# Side-chain swaps in a minibinder against holo-[acyl-carrier-protein] synthase

The target is holo-[acyl-carrier-protein] synthase from the Terrabacteria group, the enzyme that attaches the phosphopantetheine arm to acyl carrier protein.

Target sequence, possibly a single domain: MIVGVGIDVVDIGRFAETLERTPALAERVFTPDERKRSIPSQAARFAAKEALAKALGAPVGLQWHDAEVVRDDAGRPWFSVRGTVERRCAVLGVVKVHLSLSHDAGVASAMVVLEGDGTGIDPMGHRPGAATGLRETRPPDDERSVEGTTR

One part of the site comprises the target strands W78–V81 and V95–V97, with the helix bearing E86, C89 and A90. The other is a long, mostly loop stretch from D117 to T149, including a short strand at L134–E136.

Starting binder, 94 residues: SRRLRRLIFLVGEPDERGRVYLVLSLNLPGGALRHLEIARNIRESDAEAIAERLVRAFRRSPERFREAVEELRREGKVIVDERVRESIREFFAQ

Co-folded model of the target and the binder:
Amino acid sequence: MIVGVGIDVVDIGRFAETLERTPALAERVFTPDERKRSIPSQAARFAAKEALAKALGAPVGLQWHDAEVVRDDAGRPWFSVRGTVERRCAVLGVVKVHLSLSHDAGVASAMVVLEGDGTGIDPMGHRPGAATGLRETRPPDDERSVEGTTR
Amino acid sequence: SRRLRRLIFLVGEPDERGRVYLVLSLNLPGGALRHLEIARNIRESDAEAIAERLVRAFRRSPERFREAVEELRREGKVIVDERVRESIREFFAQ
């Protein structure tokens, strides 16, 4: 079922000017890997993160770095999520985050659709009204997120 | 980068006795997510120990990870039902 939807549109030129006036914004919004991307790509990713926040219901406390836009071998974008974003996805029962990006004529746009499995607020039986039900447990031997490829 | 799979452990809010549940969260390519409650009614330190053991096994190989999950199940420390097994299989098949 659809749990949420979000769309955002960003003027690339205006976005570039905003980053120039407020350089700290890029550091706050983008991961180090995302900051290496071109300005049009960053604008599209900004739109993507805004669309995701809207789809999640714009809860207090979402961290920008907890949602990273990555691409598969075919170049298709998707969100890798952790921390505050992953917690919200778990609360909403999200099983698929659909992402579409486009830019043309100086405008970047993003659309997010959240697909859920019908489990509701917390598929783990979390009490209604609990402020933050989940936390990320960091492994003691790894300072980075644990990631792997099976093949 | 080619493929980013994330192995994330989330701890629920402590109950009145300080007990938590442990969620294994899997990010799969294409934006697929799995949220698996693998332990409940345990101390937060025990949740951390389970997560640490599974992360160490994950770093060694998929086979070691599967073995560690089954070892923890046999020890009564984690819950492994068909949904958990299927999700782990999907996670490594990508």
């Amino acid at each position: 079922m659809i749990v949420g939807v979000g769309i955002d549109v960003v003027d690339i030129g205006r976005f570039a000017e905003t980053l120039e006036r407020t350089p700290a914004l890029a550091e706050r919004v983008f991961t180090p890997d995302e900051r290496k991307r071109s300005i049009p790509s960053q604008a599209a990713r900004f739109a993507a993160k805004e669309a995701l926040a809207k789809a999640l219901g714009a809860p207090v406390g979402l961290q920008w770095h907890d949602a990273e836009v990555v691409r598969d071998d075919a170049g298709r974008p998707w969100f890798s999520v952790r921390g505050t974003v992953e917690r919200r996805c778990a609360v909403l029962g999200v099983v698929k985050v659909h992402l579409s990006l486009s830019h043309d004529a100086g405008v970047a746009s993003a659309m997010v659709v959240l697909e859920g499995d019908g489990t509701g607020i917390d598929p783990m039986g979390h009490r209604p009204g609990a402020a933050t039900g989940l936390r990320e447990t960091r492994p003691p031997d790894d300072e980075r997120s644990v990631e792997g490829t099976t093949r | 980068s080619r493929r980013l799979r994330r192995l994330i452990f989330l701890v629920g809010e402590p109950d009145e006795r300080g007990r938590v549940y442990l969620v294994l969260s899997l990010n799969l390519p294409g934006g697929a997510l799995r949220h698996l409650e693998i332990a409940r009614n345990i101390r937060e330190s025990d949740a951390e120990a389970i997560a640490e053991r599974l992360v160490r096994a994950f770093r060694r190989s998929p086979e070691r990870f599967r073995e560690a999950v089954e070892e923890l199940r046999r020890e009564g420390k984690v819950i492994v039902d068909e949904r958990v097994r299927e999700s782990i299989r999907e996670f490594f098949a990508q």

The binder's first strand pairs with the target backbone between G133 and T137, and its third strand pairs with target V95 and V97. Structures here are computed, not measured, and every verdict on binding is a prediction from the modeled interface. Each step makes one swap in the reference, the best binder so far.

## Step 1: F9→E

The predicted effect of F9→E on binding is negative. In the first strand, F9 hydrogen-bonds to target T137, backbone to backbone; with glutamate, the binder cannot be placed reliably. Glutamate has the same backbone atoms, so the ring probably matters by supporting the strand. F9 stays.

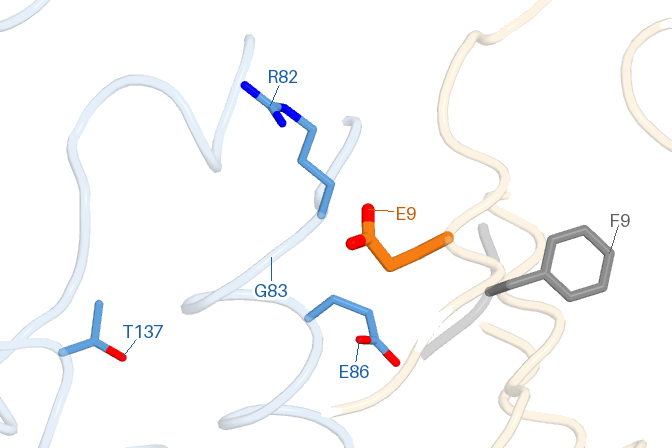
F9→E near target R82, E86 and T137, with the old side chain gray, the new one orange and target residues blue. Only one of the repeated predictions is pictured each time, with dashes for its possible hydrogen bonds; the description keeps to bonds found in a majority of the models.

## Step 2: H35→F

With H35→F, predicted binding goes up. In the third strand, histidine hydrogen-bonds to target E86 and the V94 backbone while resting against C89 and A90. Phenylalanine gives up those bonds and lies against target E86, C89 and A90, and binder R34 gains a hydrogen bond to the target V95 backbone. This largely nonpolar helix face apparently suits a hydrophobic ring. The variant becomes the reference.

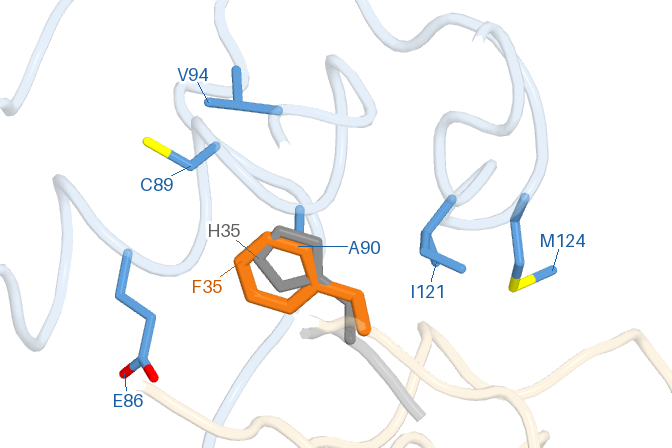
H35→F beside target E86, C89, A90 and V94.

## Step 3: N27→Q

Carrying N27→Q, the binder is expected to attach about as firmly as before. In the second strand, asparagine hydrogen-bonds to target E86 and the V81 backbone. The longer glutamine keeps the V81 bond and leans on target S80 and V81 but loses E86, while binder I8 picks up target S145. Gains and losses seem to cancel, and the reference is unchanged.

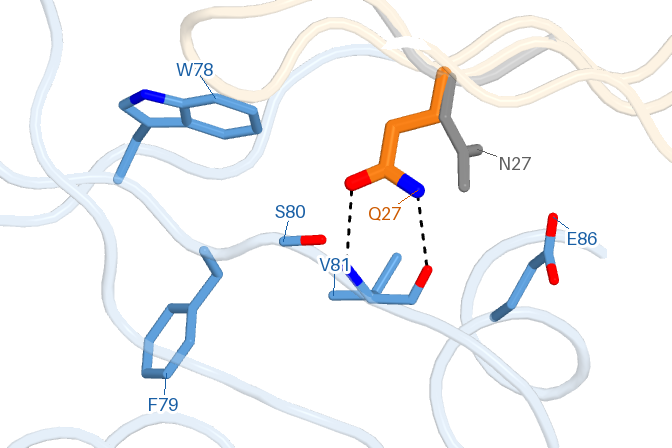
N27→Q with target W78, S80, V81 and E86.

## Step 4: R3→Y

All told, the R3→Y variant is predicted to bind far more weakly. R3, in the binder's opening loop, only grazes target E147, yet tyrosine leaves the complex without a dependable arrangement. Positive charge may help near this acidic stretch, but so slight a contact does not explain so large a loss. R3 stays.

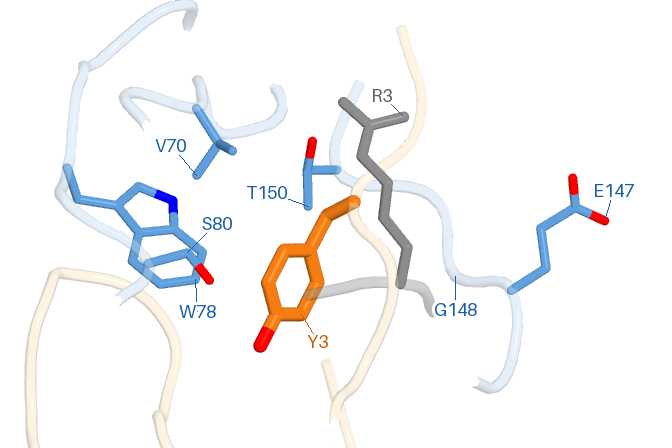
R3→Y with target W78, S80 and E147.

## Step 5: V23→I

The computed effect of V23→I on binding is roughly neutral. Valine in the second strand contacts target I121, whereas isoleucine meets target L134, and binder L4 loses its contact with target V70. This looks like one hydrophobic contact traded for another, and valine is kept.

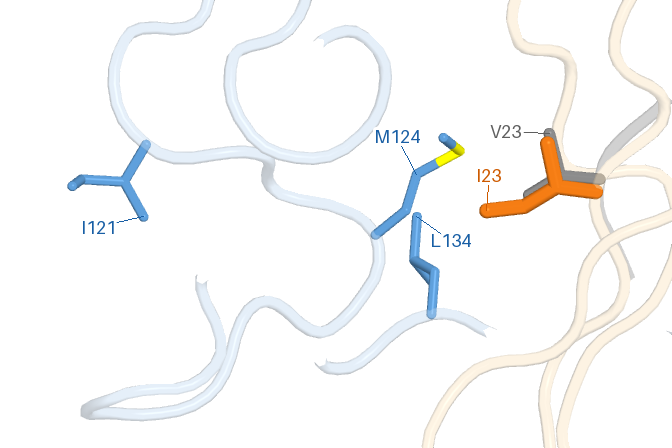
V23→I among target I121, M124 and L134.

## Step 6: E44→V

With E44→V, predicted binding drops sharply. E44, in the binder's first helix, forms a salt bridge with target R135, whose backbone also pairs with the binder's first strand. The valine variant has no convincing placement. Losing the charge is a likely cause, perhaps compounded by valine's poor fit to helices. E44 stays.

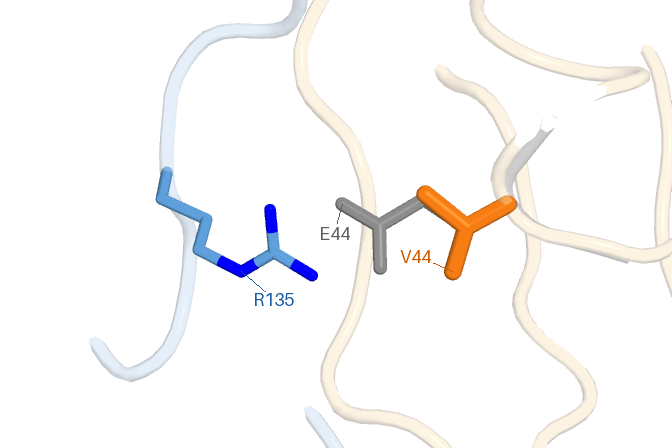
E44→V beside target R135, with the variant laid onto the earlier design's pose.

## Step 7: F9→L

Carrying F9→L, the binder is predicted to attach much less firmly. F9 holds target T137 through backbone hydrogen bonds, and with leucine the docking becomes uncertain. Since both a charged and a hydrophobic replacement lose ground, I infer that the size or flat shape of the ring matters. Phenylalanine is retained.

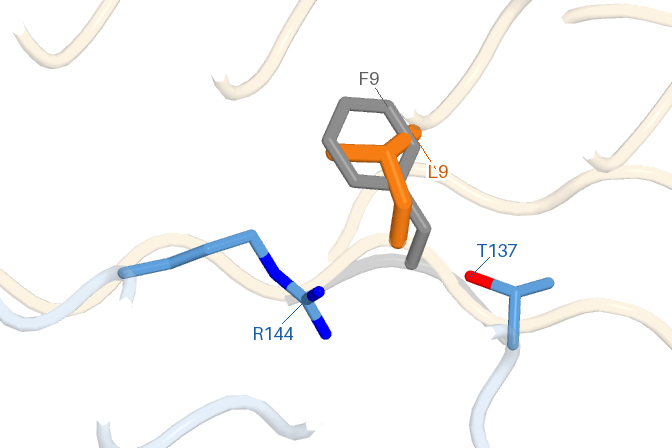
F9→L near target T137 and R144, superposed on the earlier design's pose.

## Step 8: L33→P

Overall, the L33→P variant is modeled as binding far more weakly. L33, in the third strand, nestles against target V81, C89 and V95 and pairs with the V95 backbone. Proline lacks an amide hydrogen and distorts strands, so it could spoil both pairing and packing. No trustworthy complex emerges, and the swap is dropped.

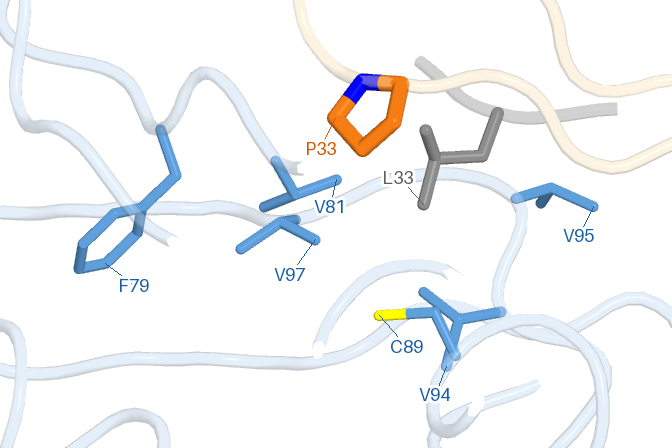
L33→P among target V81, C89, V94 and V95.

## Step 9: E52→I

The predicted effect of E52→I is strongly negative. E52 sits in the first helix with no lasting target contact, yet the isoleucine variant cannot be positioned with confidence. The contacts do not explain this; the binder's own fold may be involved. E52 stays.

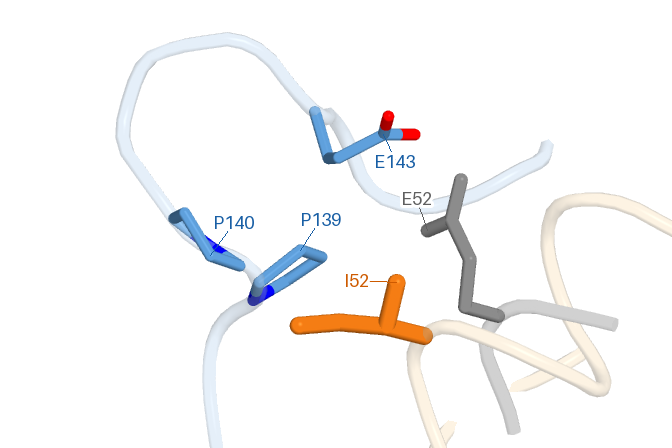
E52→I with target P139, P140 and E143.

## Step 10: P14→T

With P14→T, computed binding falls steeply. P14, in the loop after the first strand, only brushes target M124 and R135, and threonine leaves the binding mode unresolved. Proline's rigidity may steady the end of the paired segment, where binder E13 meets target G133. The proline is kept.

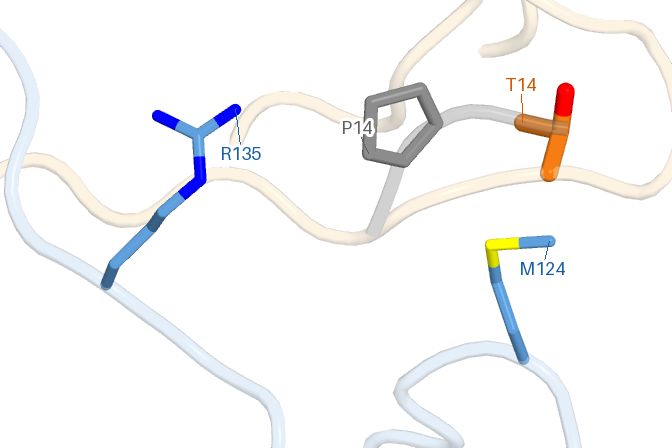
P14→T near target M124 and R135, overlaid on the earlier design's pose.

## Step 11: L33→A

Carrying L33→A, the binder is expected to hold on far less firmly. Alanine could still pair with the target V95 backbone, but a methyl group cannot fill leucine's place against V81, C89 and V95, and no reliable placement is found. Taken with the proline result, this suggests the position needs hydrophobic bulk. L33 stays.

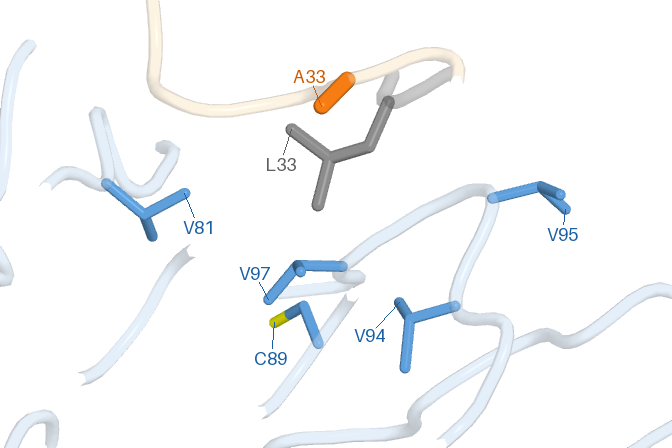
L33→A with target V81, C89 and V95, laid onto the earlier design's pose.

## Step 12: R59→I

All told, the R59→I variant is predicted to bind much more weakly. In this reference, R59 reaches from the first helix to hydrogen-bond with the target E143 backbone. Isoleucine's side chain cannot do that, and the variant's docking is poorly defined. A long, positive side chain probably suits the target's acidic D141–E143 run. R59 stays.

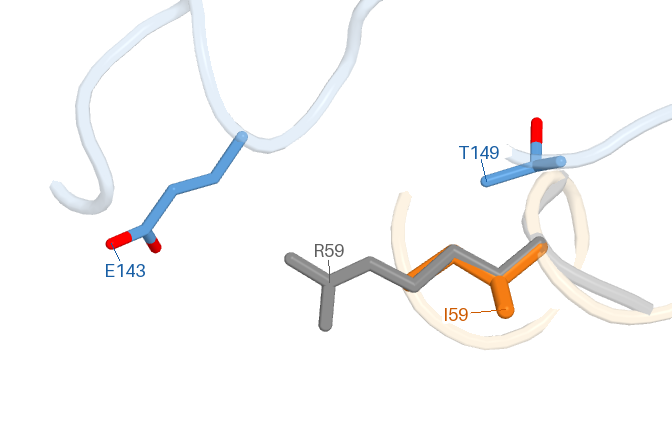
R59→I near target E143 and T149, superposed on the earlier design's pose.

## Step 13: I8→R

The modeled effect of I8→R on binding is positive. Isoleucine in the first strand simply rests against target E136. Arginine forms a salt bridge with target E86, hydrogen-bonds to S145 and the V81 backbone, and lies along R82. Binder R59 also gains a salt bridge with target D142.

The new side chain thus links both parts of the site, which seems to outweigh the nearby like charge of target R82. R8 joins F35 in the reference.

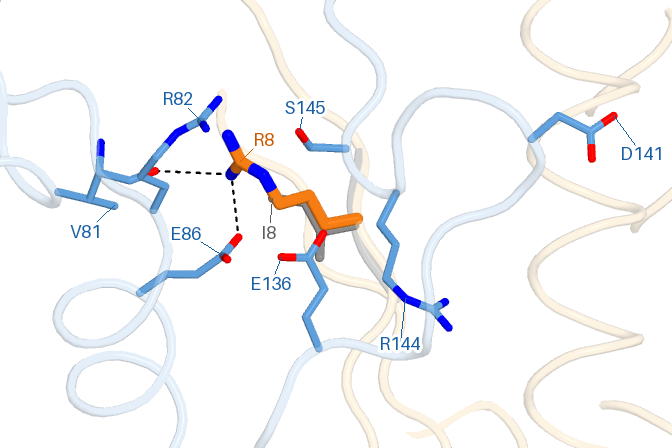
I8→R among target V81, R82, E86, E136 and S145.

## Step 14: R34→I

With R34→I, predicted binding goes down. Arginine in the third strand hydrogen-bonds to the target V95 backbone, whereas isoleucine finds no consistent partner. Binder R6 trades a hydrogen bond to target S80 for contact with W78, binder R8 is no longer close to the charge of target R82, and binder R83 loses its salt bridge with target D117. The lost polar bonds plausibly dominate. R34 stays.

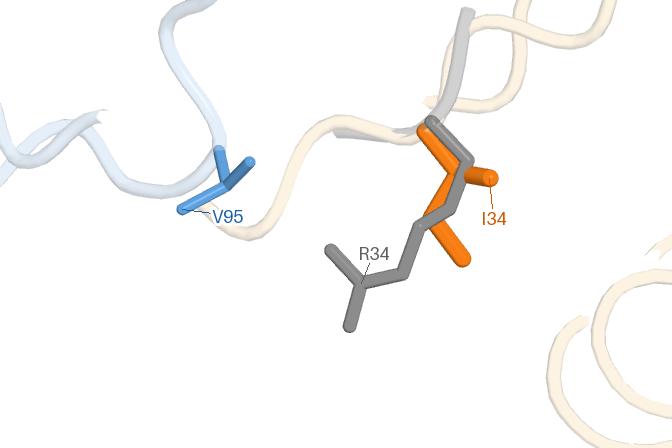
R34→I beside target V95.

## Step 15: L28→E

Carrying L28→E, the binder is predicted to attach less firmly. Either residue at this second-strand position only skims target W78, but with glutamate, binder R34 loses its bond to the target V95 backbone. The cost may therefore be indirect, with the new charge unsettling the binder's sheet. L28 is kept.

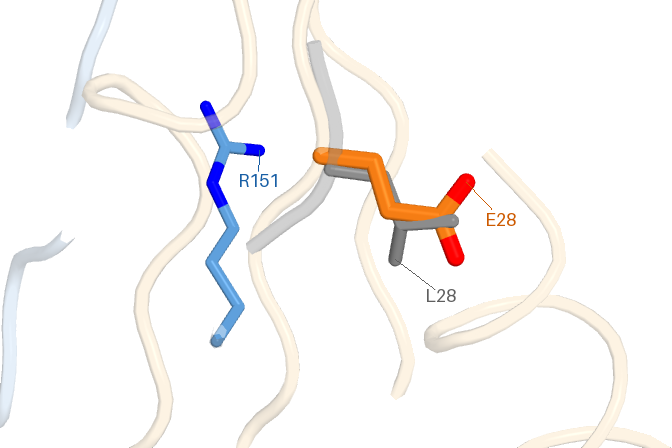
L28→E with target R151.

## Step 16: N27→Q

On the present reference, the N27→Q variant is predicted to bind more strongly. Asparagine now bonds only to the target V81 backbone. Glutamine keeps that bond, adds one to target S80, and fits against W78 and S80, although binder R59 loses its salt bridge with target D142.

In step 3 the same swap cost a bond to target E86 and made little difference. Now binder R8 engages E86 and asparagine has no such bond to lose, which may explain the changed outcome. Q27 is carried forward.

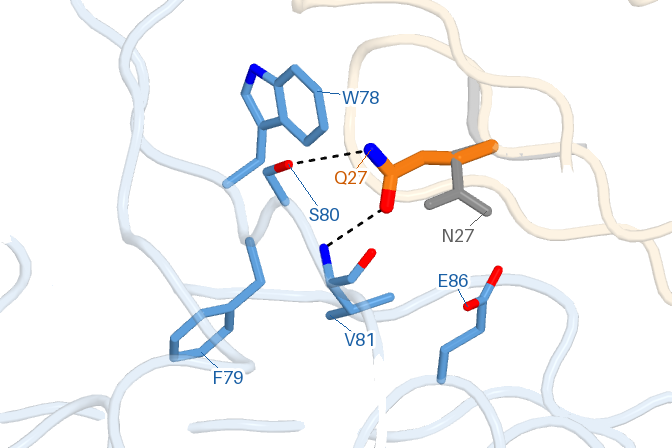
N27→Q alongside target W78, S80, V81 and E86.

## Step 17: F58→Y

The predicted effect of F58→Y is about neutral. From the first helix, either ring sits against target V146. The hydroxyl finds no target partner, and binder L10 loses contact with target E86. The shared ring appears to do the work, and F58 stays.

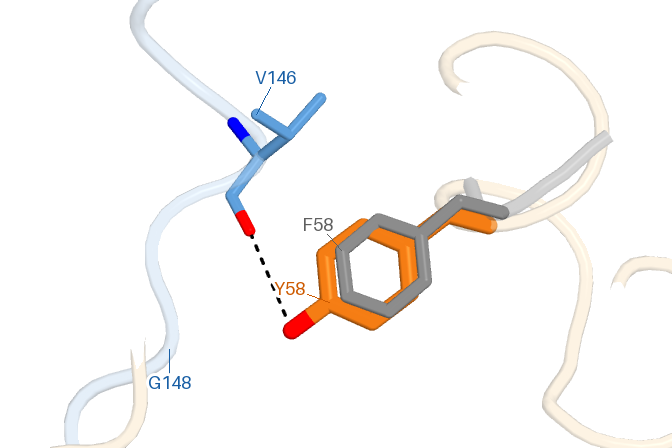
F58→Y beside target V146 and G148.

## Step 18: P62→Y

With P62→Y, computed binding essentially stays put. Neither residue makes a persistent target contact from the second helix. Binder R8 gains packing against target E86 and E136 while binder L4 loses target W78, shifts that seem to bring no net benefit. The reference stands.

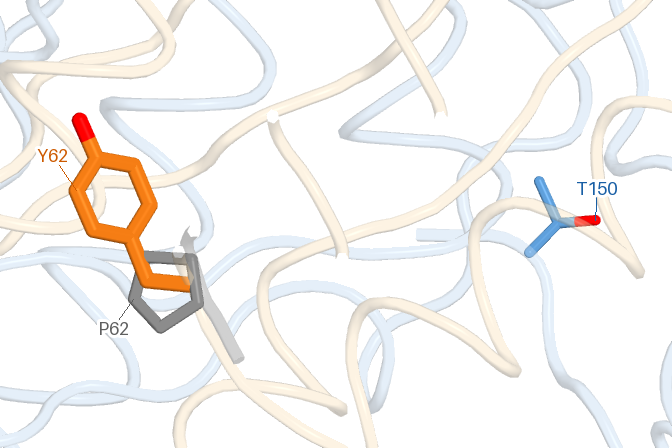
P62→Y with target T150.

## The final design and what the target wants

The best design carries I8→R, N27→Q and H35→F. It is predicted to bind far better than the start, with a confidently modeled interface.

Final sequence: SRRLRRLRFLVGEPDERGRVYLVLSLQLPGGALRFLEIARNIRESDAEAIAERLVRAFRRSPERFREAVEELRREGKVIVDERVRESIREFFAQ

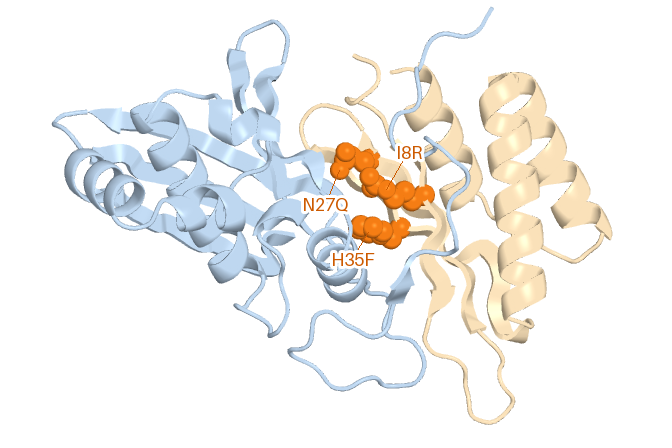
The whole final complex, with the target pale blue, the binder pale orange and the side chains that differ from the start as orange spheres.

The predictions favor a binder that pairs backbones in both parts of the site: binder F9, V11 and E13 with target T137, R135 and G133, and binder G31 and L33 with target V97 and V95. Around target C89 they favor hydrophobic bulk, with leucine at binder position 33 and phenylalanine at 35. Nearby they favor long polar side chains: arginine at 8 for target E86 and, alongside that arginine, glutamine at 27 for target S80 and V81.

Further out, they favor keeping binder E44 opposite target R135, binder R34 by the target V95 backbone, and binder R59 near the acidic loop. Binder position 23 accepts valine or isoleucine, and 58 either phenylalanine or tyrosine.

The predictions disfavor shrinking or kinking binder L33, removing the F9 ring, putting glutamate at 28, or exchanging those charged contacts for branched hydrophobic residues. They also counsel care with binder R3, P14 and E52, where the swaps tried are very costly despite little or no contact with the target.